# Substitutions in an antibody Fv against Hydra PRY1-like protein

The target is Protein PRY1-like from Hydra vulgaris: MENVLLAHNNKRRMHQDTPDLVWDSKLAAEAKDWAIQIAKAGGLKHSSSSNYGENLYYQWSSAKIDEKNALEKAVESWYSEIKDYNLHTHKSSGTTGHFTQVVWKSSVKLGVGVTSVTQNGGYAVYVVGRYFPPGNYVGEYEKNVKPLK

The starting Fv, numbered sequentially along each chain, is: VH: DVQLQESGPSLVKPSQTLSLTCSVTGDSITSGAWSWIRKFPGNRLEYMGYVFGNGGTWYNPSLKSRISITRDTSKNQYYLDLNSVTTEDTATYYCANYPFSYWGQGTLVTVSA VL: DIVLTQSPATLSVTPGNSVSLSCRASQSVDSNLHWYQQKSHESPRLLIKAVSQRYSGIPSRFSGSGSGTDFTLSINSVETEDFGMYFCQQDQGLTTTFGGGTKLEIK

Co-folded model of the target and the binder:
């Protein structure tokens, strides 16, 4: 859990005026419960709550997956959407909502849950990230997604 | 500079609705969370609830269905309505951002017959 | 709800001396514990966020420590402007509660 928080905060520190997130173990426990639910359902699905932001990540391998490594890869995958996001115009040329939530200035707390299952003859990991207050409000990207340092 | 300022009546009769306004300057209420907090005689602070930039709300269960927090983004204001007040609702009411780095100056509301 | 218990309720101190104020949570709040000062006729003022992080503009004589359920606000060499109420606050999950406060007064 500390490594996924650090992974987030390393990315946030690359952006101007973007404070570190703080870990919240209650958000994390609820995120894990949701990860277990979507793993049982066999696919990514956002929860129905509007009280937090939510990033989802899925990984499958024929070999067993280390959860610590999967958590780091989830953050890298979410942040990698920066390549499709213009930090000056705040226009997107693709799906960038995971990136913008990772660096959303007004979000303060982070909780991440992970679960591993056997699936399709191999191993799958489901990662759920939860953020409070939620990010990705229409019209507020300039205020909350700051330029690189 | 972010500034918050409460406004509304200082006296409300029992069973009526207490209605307050928070005016925000220097920041937009369309992102983050925006809160109402009250301080009772005897210095006890109670967190009442918040409204998010998307219009969603969370309310302290102790206030049950008596509380409503709404907003008007065109005025950059958010509001507190507290229904069916009693003398036990006499308090100083504050608006504040989350995570409570900016507070209004507070307004004393007395509930009395 | 998570109950925050502050002690002592009142602390009398001669300026120049150092003090510690206690906040205990009924269950773990991780590092989601914050400290505020409220002087007479003023709004609360954020001092320390997330246990130990001084807020901008807060003098270095204020420091916070602790983890889990036990937290401390320390004031080294109390100054006359430090007298007033001190509150702890937690925001674990989606809920927020405040402690009952400690009044710091001149001895």
């Amino acid at each position: 859990m500390e490594n996924v928080l650090l992974a987030h905060n390393n990315k946030r520190r690359m952006h101007q005026d973007t404070p570190d997130l703080v870990w919240d173990s209650k958000l994390a426990a609820e995120a894990k419960d949701w990860a277990i639910q979507i793993a049982k359902a066999g696919g990514l699905k956002h929860s129905s709550s509007s009280n937090y932001g939510e990033n989802l990540y899925y990984q499958w391998s024929s070999a067993k997956i280390d959860e610590k490594n999967a958590l780091e890869k989830a953050v890298e995958s979410w942040y990698s959407e920066i390549k499709d996001y213009n930090l000056h115009t705040h226009k997107s040329s693709g799906t960038t909502g995971h990136f913008t939530q990772v660096v959303w200035k007004s979000s303060v707390k982070l909780g991440v849950g992970v679960t591993s299952v056997t699936q399709n003859g191999g191993y799958a990991v489901y990662v759920v990230g939860r953020y409070f207050p939620p990010g990705n409000y229409v019209g507020e990207y300039e205020k909350n997604v700051k330029p690189l340092k | 500079d972010v500034q918050l300022q409460e406004s509304g009546p200082s006296l409300v009769k029992p069973s009526q609705t207490l209605s307050l306004t928070c005016s925000v300057t220097g920041d937009s209420i369309t992102s983050g969370a925006w809160s109402w907090i009250r301080k009772f005689p005897g210095n006890r602070l109670e967190y009442m609830g918040y409204v998010f930039g998307n219009g969603g709300t969370w309310y302290n269960p102790s206030l049950k269905s008596r509380i409503s927090i709404t907003r008007d983004t065109s005025k950059n204001q958010y509001y507190l309505d507290l229904n069916s007040v009693t003398t036990e609702d006499t308090a100083t009411y504050y608006c504040a951002n989350y995570p409570f780095s900016y507070w209004g100056q507070g307004t004393l509301v007395t509930v009395s017959a | 709800d998570i109950v925050l218990t502050q002690s002592p309720a009142t602390l009398s101190v001669t300026p120049g001396n150092s003090v510690s104020l206690s906040c205990r949570a009924s269950q773990s709040v991780d590092s989601n514990l914050h400290w505020y000062q409220q002087k007479s006729h003023e709004s609360p003022r954020l001092l320390i966020k997330a246990v130990s992080q001084r807020y901008s503009g807060i003098p270095s004589r204020f420091s916070g420590s602790g983890s889990g359920t036990d937290f401390t606000l320390s004031i080294n060499s109390v100054e006359t402007e430090d007298f007033g109420m001190y509150f702890c606050q937690q925001d674990q999950g989606l809920t927020t509660t405040f402690g009952g406060g400690t009044k710091l007064e001149i001895k």

Every structure and every change in binding described here comes from computation, not from measurement.

## The heavy-chain loops and CDR-L1

Round 1 pairs heavy Y98R with light D30N. With these substitutions, the Fv is predicted to bind far less strongly. In the parent sequence, meaning the best design so far, heavy Y98 lies against target V108, F132 and P133, while light D30 hydrogen-bonds to the side chain and backbone of target S25. The variant cannot be placed reliably on the target, so its contacts are unknown. A charged arginine seems a poor match for that nonpolar patch, but either substitution could be responsible.

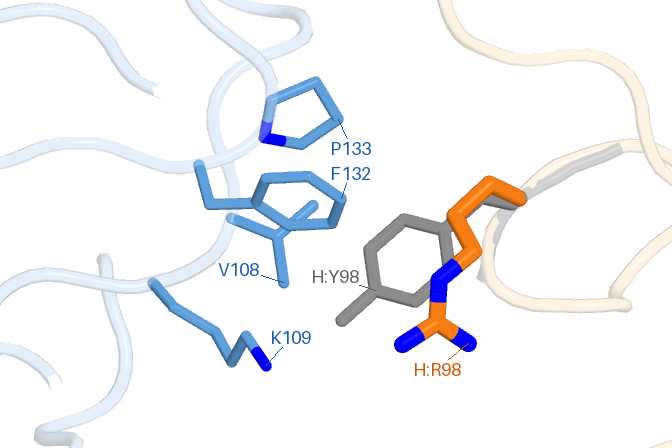
Heavy Y98R overlaid on the parent's pose near target V108, F132 and P133, with the old side chain gray, the new one orange and target residues blue. Each close-up shows one of several predicted models, with close polar atoms joined by dashes; a bond that most other predictions lack is treated as absent in the text.

Round 2 tries heavy F52L and heavy G53P in CDR-H2. After these, the Fv is expected to bind tighter. The leucine keeps the phenylalanine's contacts with target N51, F132 and P134, and the proline rests on target Y137, which glycine only grazes. Elsewhere, heavy Y50 gains a hydrogen bond to target N51 and light D91 a salt bridge to target K109. Heavy S31 loses its packing on target Y137 and E140, and light G93 its backbone bond to target K109.

Proline may help by covering an aromatic ring and stiffening the loop, though its effect cannot be separated from the leucine's. Both substitutions enter the parent sequence.

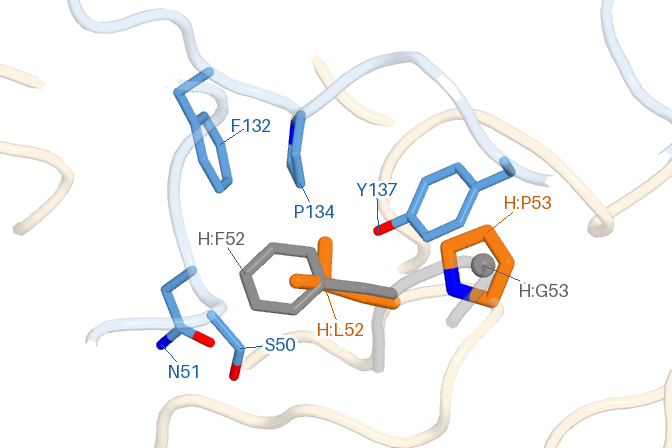
Heavy F52L and G53P beside target N51, F132, P134 and Y137.

Round 3 brings heavy S31A and light D30T, after which the modelled Fv holds the target more loosely than the parent sequence does. Heavy S31 hydrogen-bonds to target K143, whereas alanine, lacking a hydroxyl, just brushes the surface around target Y137, E140 and N144. Light T30 gives up the aspartate's hydrogen bonds and hardly reaches target S25. Losing polar contacts on both chains plausibly explains the drop.

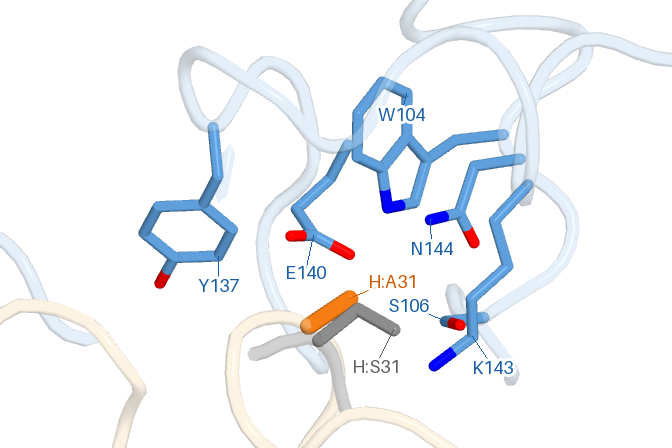
Heavy S31A among target Y137, E140, K143 and N144.

Round 4 combines heavy Y50N and light D30P. My guess from the prediction is that the pair weakens binding greatly. Heavy Y50 leans on target F132 and hydrogen-bonds to target N51, and asparagine is probably too short to do both. Proline at light 30 cannot supply the aspartate's side-chain bonds to target S25. This is inference from the parent, since the variant yields no trustworthy complex.

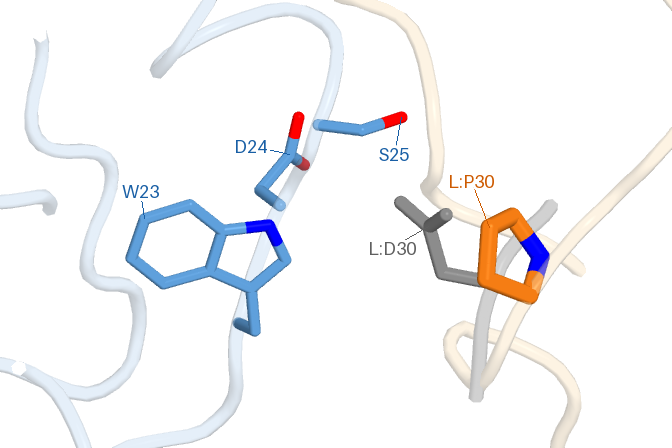
Light D30P overlaid on the parent's pose near target W23, D24 and S25.

## Around the target's F132 and Y137

Round 5 is heavy N54R with light L94Y, and my read of the model is a probable loss in affinity. The arginine sits against target Y137 just as the asparagine does. The tyrosine keeps the leucine's contacts with target Y52 and F132, reaches target L27 and hydrogen-bonds to target E30. Light G93 regains its backbone bond to target K109, while heavy Y50 loses its bond to target N51. These contacts do not readily explain the loss, and the pair is dropped despite touching more of the target.

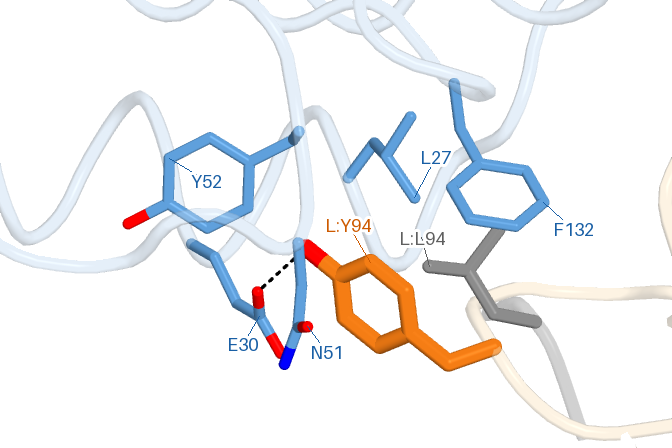
Light L94Y with target L27, E30, Y52 and F132.

Round 6 makes heavy Y50I and heavy Y98I. Edited this way, the Fv is predicted to bind much less strongly. In the parent sequence both tyrosines meet target F132, with heavy Y98 also covering target V108 and P133. No dependable binding geometry emerges for the variant. Being hydrophobic is apparently not enough at one or both sites: branched isoleucine lacks the reach and flat face of a ring, as well as a hydroxyl for target N51.

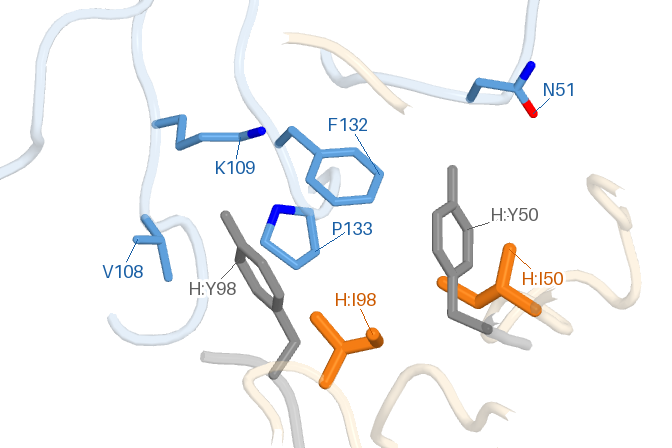
Heavy Y50I and Y98I with target N51, V108, F132 and P133.

## CDR-L3 and its neighbouring loops

Round 7 introduces light N32L and light Q92A, after which the Fv likely binds more loosely, according to the model. Light N32 hydrogen-bonds to the backbone of target W23 and touches target K109. Leucine keeps the latter contact and trades the bond for packing against target V22 and D24. Alanine loses the glutamine's hydrogen bond to target S25 and most of its contact with target K26. Light G93 recovers its backbone bond to target K109, but the lost bonds seem to outweigh the gains, and the parent sequence stays.

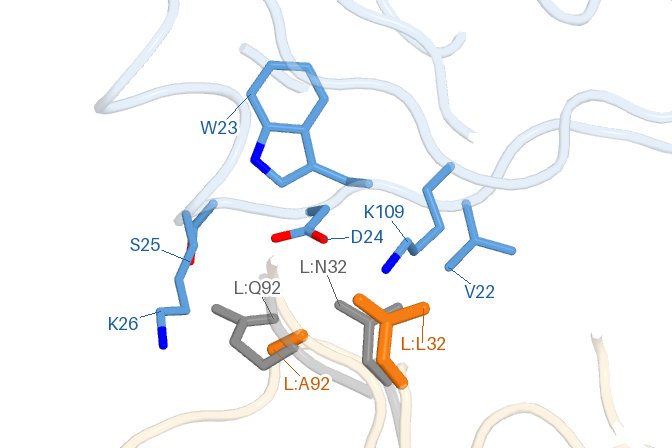
Light N32L and Q92A with target V22, W23, D24, S25, K26 and K109.

Round 8 tests heavy L52N and light Q92R. The resulting Fv is expected to grip the target far more loosely than the parent sequence does. The model finds no convincing fit, so I can only reason from the old contacts. Asparagine puts a polar amide where leucine meets target F132 and P134, and arginine brings a positive charge close to target K26. Either could be costly.

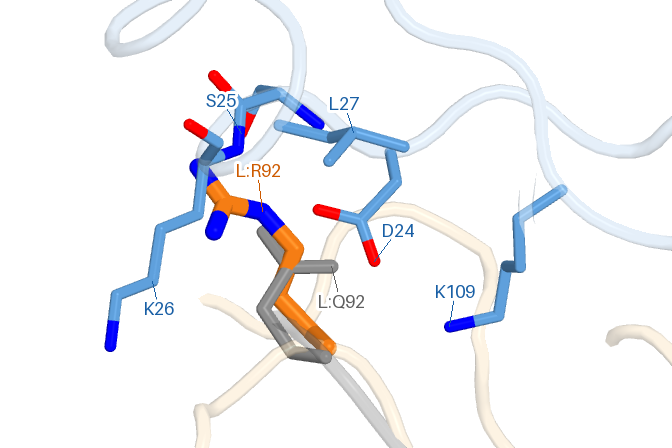
Light Q92R overlaid on the parent's pose near target S25, K26 and K109.

Round 9 puts light D91P and light T95V into CDR-L3. Going by the prediction, I'd say they weaken binding sharply. Light D91 holds target K109 through a salt bridge and a backbone hydrogen bond, whereas light T95 only skims target K26. I suspect the proline, which removes the charge and constrains the backbone, but the variant's placement is too uncertain to confirm that.

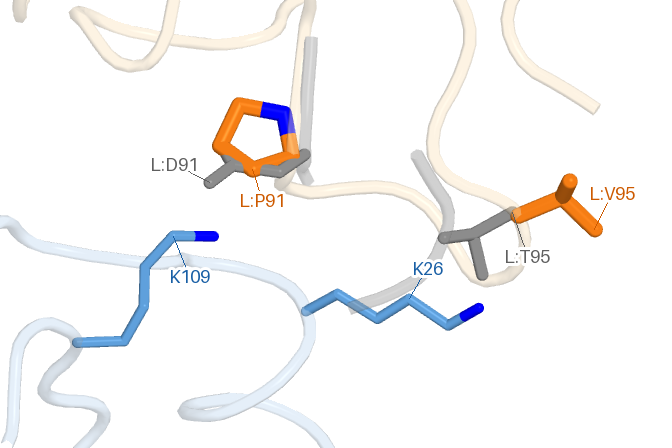
Light D91P and T95V overlaid on the parent's pose near target K26 and K109.

## Across the heavy-chain surface

Round 10 is heavy N54D plus heavy P99G, and here my read is a large predicted loss in affinity. Heavy N54 lies against target Y137, where a carboxylate might pay a price for shedding water. Heavy P99 has little contact with target V108, but swapping proline for glycine could loosen the loop that presents heavy Y98. With no reliable structure for the variant, both remain hypotheses.

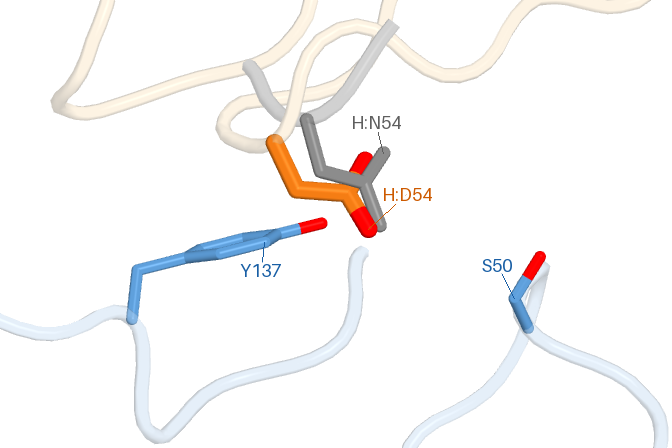
Heavy N54D overlaid on the parent's pose near target S50 and Y137.

Round 11 uses heavy S28D and heavy G56N. With them, the Fv is predicted to bind about as strongly as before. Heavy 28 bonds to target K143 through its backbone, and that survives the swap, although the aspartate now sits near the like-charged target E140. Heavy N56 adds a hydrogen bond to target N51, which glycine scarcely reaches. The effects may cancel, or both may be small. Neither substitution is kept.

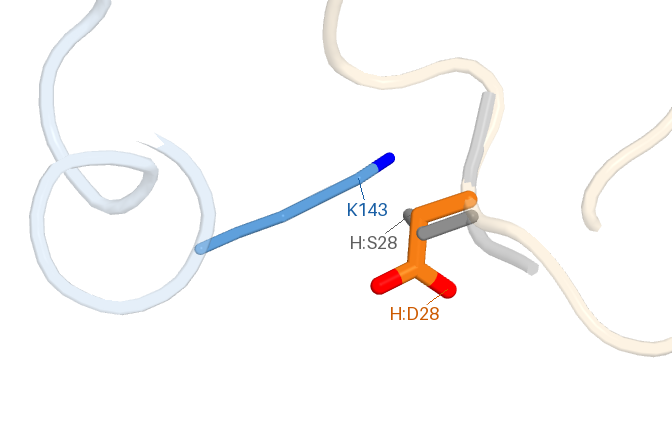
Heavy S28D beside target K143.

Round 12 applies heavy A33G and heavy P99R, after which the Fv is expected to bind much more loosely. Glycine removes the methyl group that heavy A33 sets against target P133. Arginine puts a long, charged side chain near target V108 and, as in round 10, removes the proline next to heavy Y98. Again no credible complex forms in the model. That hints at a structural role for heavy P99, though neither round changes it alone.

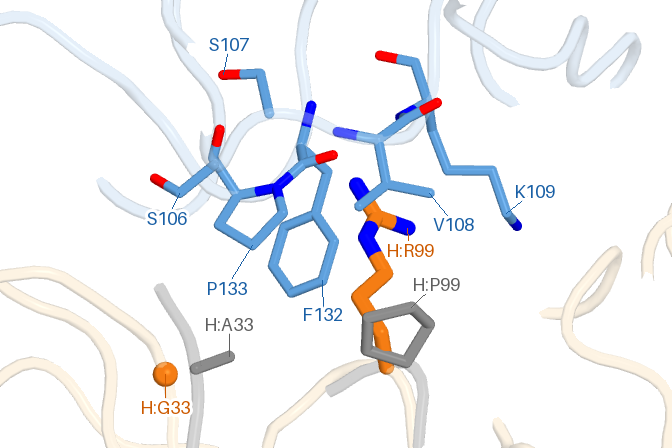
Heavy A33G and P99R overlaid on the parent's pose near target V108, K109, F132 and P133.

## The target's loops around D24 and E140

Round 13 joins heavy T30Q with light N32L. In the prediction, this Fv holds the target more tightly than the parent sequence does. The leucine again exchanges the bond to target W23 for packing on target V22 and D24, and still touches target K109. The glutamine stays against target E140 but loses the threonine's hydrogen bond to it. Neighbouring heavy S31 now packs against that glutamate and hydrogen-bonds to it and to target N144, while light D91 loses its salt bridge to target K109.

Light N32L also appears in round 7, with the opposite outcome, so its partner seems to matter: light Q92A may hurt, heavy T30Q may help, or both. Both of this round's substitutions join the parent sequence.

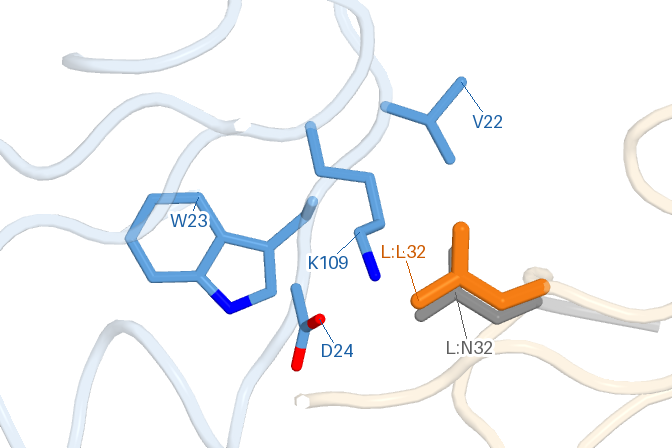
Light N32L with target V22, W23, D24 and K109.

Round 14 tries heavy L52K and light L32K. My guess, following the computed result, is that they weaken binding severely. Heavy L52 contacts target N51 and P134, and light L32 contacts target V22, D24 and K109. The variant has no well-defined bound position. Lysine at light 32 might pair with target D24, but would also approach target K109. At heavy 52, this result and round 8 both fit a preference for a nonpolar side chain.

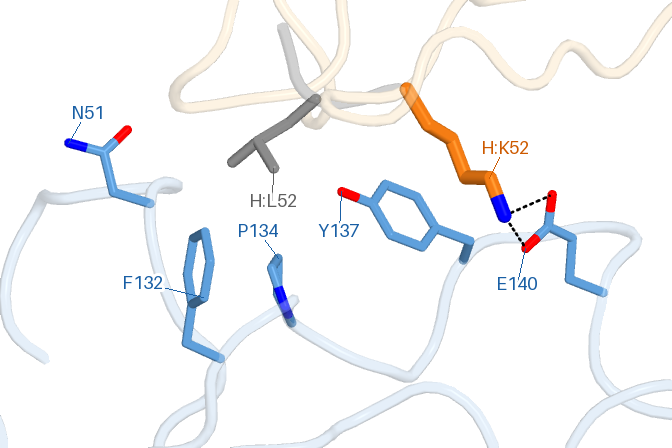
Heavy L52K with target N51, F132, P134 and Y137.

Round 15 is light D30K with light G93Q, and I read the prediction as a probable steep loss in affinity. Light D30 sits near target D24, so reversing its charge could ease repulsion, but it risks the hydrogen bonds to target S25. Light G93 bonds through its backbone to target D24 and K109, a close approach that may leave no room for a side chain. The variant cannot be positioned with confidence, so the blame stays unassigned and the parent sequence stands.

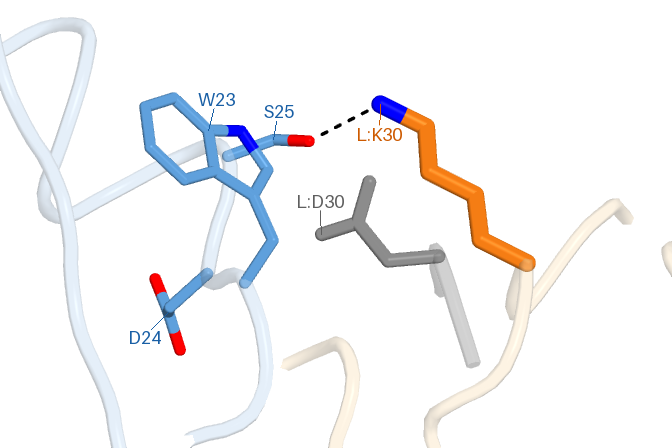
Light D30K with target W23, D24 and S25.

## The interface as a whole

The best design is the one from round 13. It carries heavy T30Q, heavy F52L, heavy G53P and light N32L, has a confidently modelled interface, and is predicted to bind far better than the starting Fv.

Its sequence is: VH: DVQLQESGPSLVKPSQTLSLTCSVTGDSIQSGAWSWIRKFPGNRLEYMGYVLPNGGTWYNPSLKSRISITRDTSKNQYYLDLNSVTTEDTATYYCANYPFSYWGQGTLVTVSA VL: DIVLTQSPATLSVTPGNSVSLSCRASQSVDSLLHWYQQKSHESPRLLIKAVSQRYSGIPSRFSGSGSGTDFTLSINSVETEDFGMYFCQQDQGLTTTFGGGTKLEIK

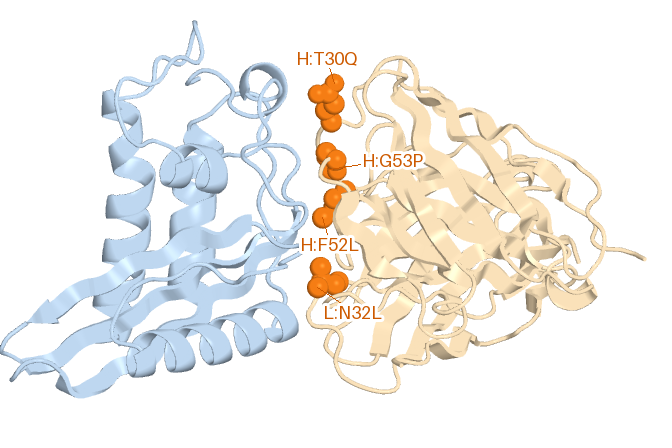
The whole final complex, with the target pale blue, the binder pale orange and the side chains that differ from the start as orange spheres.

The predictions favor nonpolar cover over target V108, F132, P133, P134 and Y137. That means tyrosines at heavy 50 and 98, a hydrophobic residue such as leucine at heavy 52, alanine at heavy 33, and prolines at heavy 53 and 99.

Around that patch they favor well-placed polar groups. Heavy D27 pairs with target K143, and the small polar heavy S31 bonds to target E140, K143 and N144. Light D30 and Q92 bond to target S25, while the backbones of light D91 and G93 hold target K109. Glutamine at heavy 30 and leucine at light 32 are favored together.

The predictions argue against putting charged or small polar residues on the nonpolar patch, replacing the tyrosine rings, trimming the side chains that bond to target S25 and K143, or disturbing heavy P99, light D91 and light G93. Because every round changes two residues, each of these single-position preferences is an inference.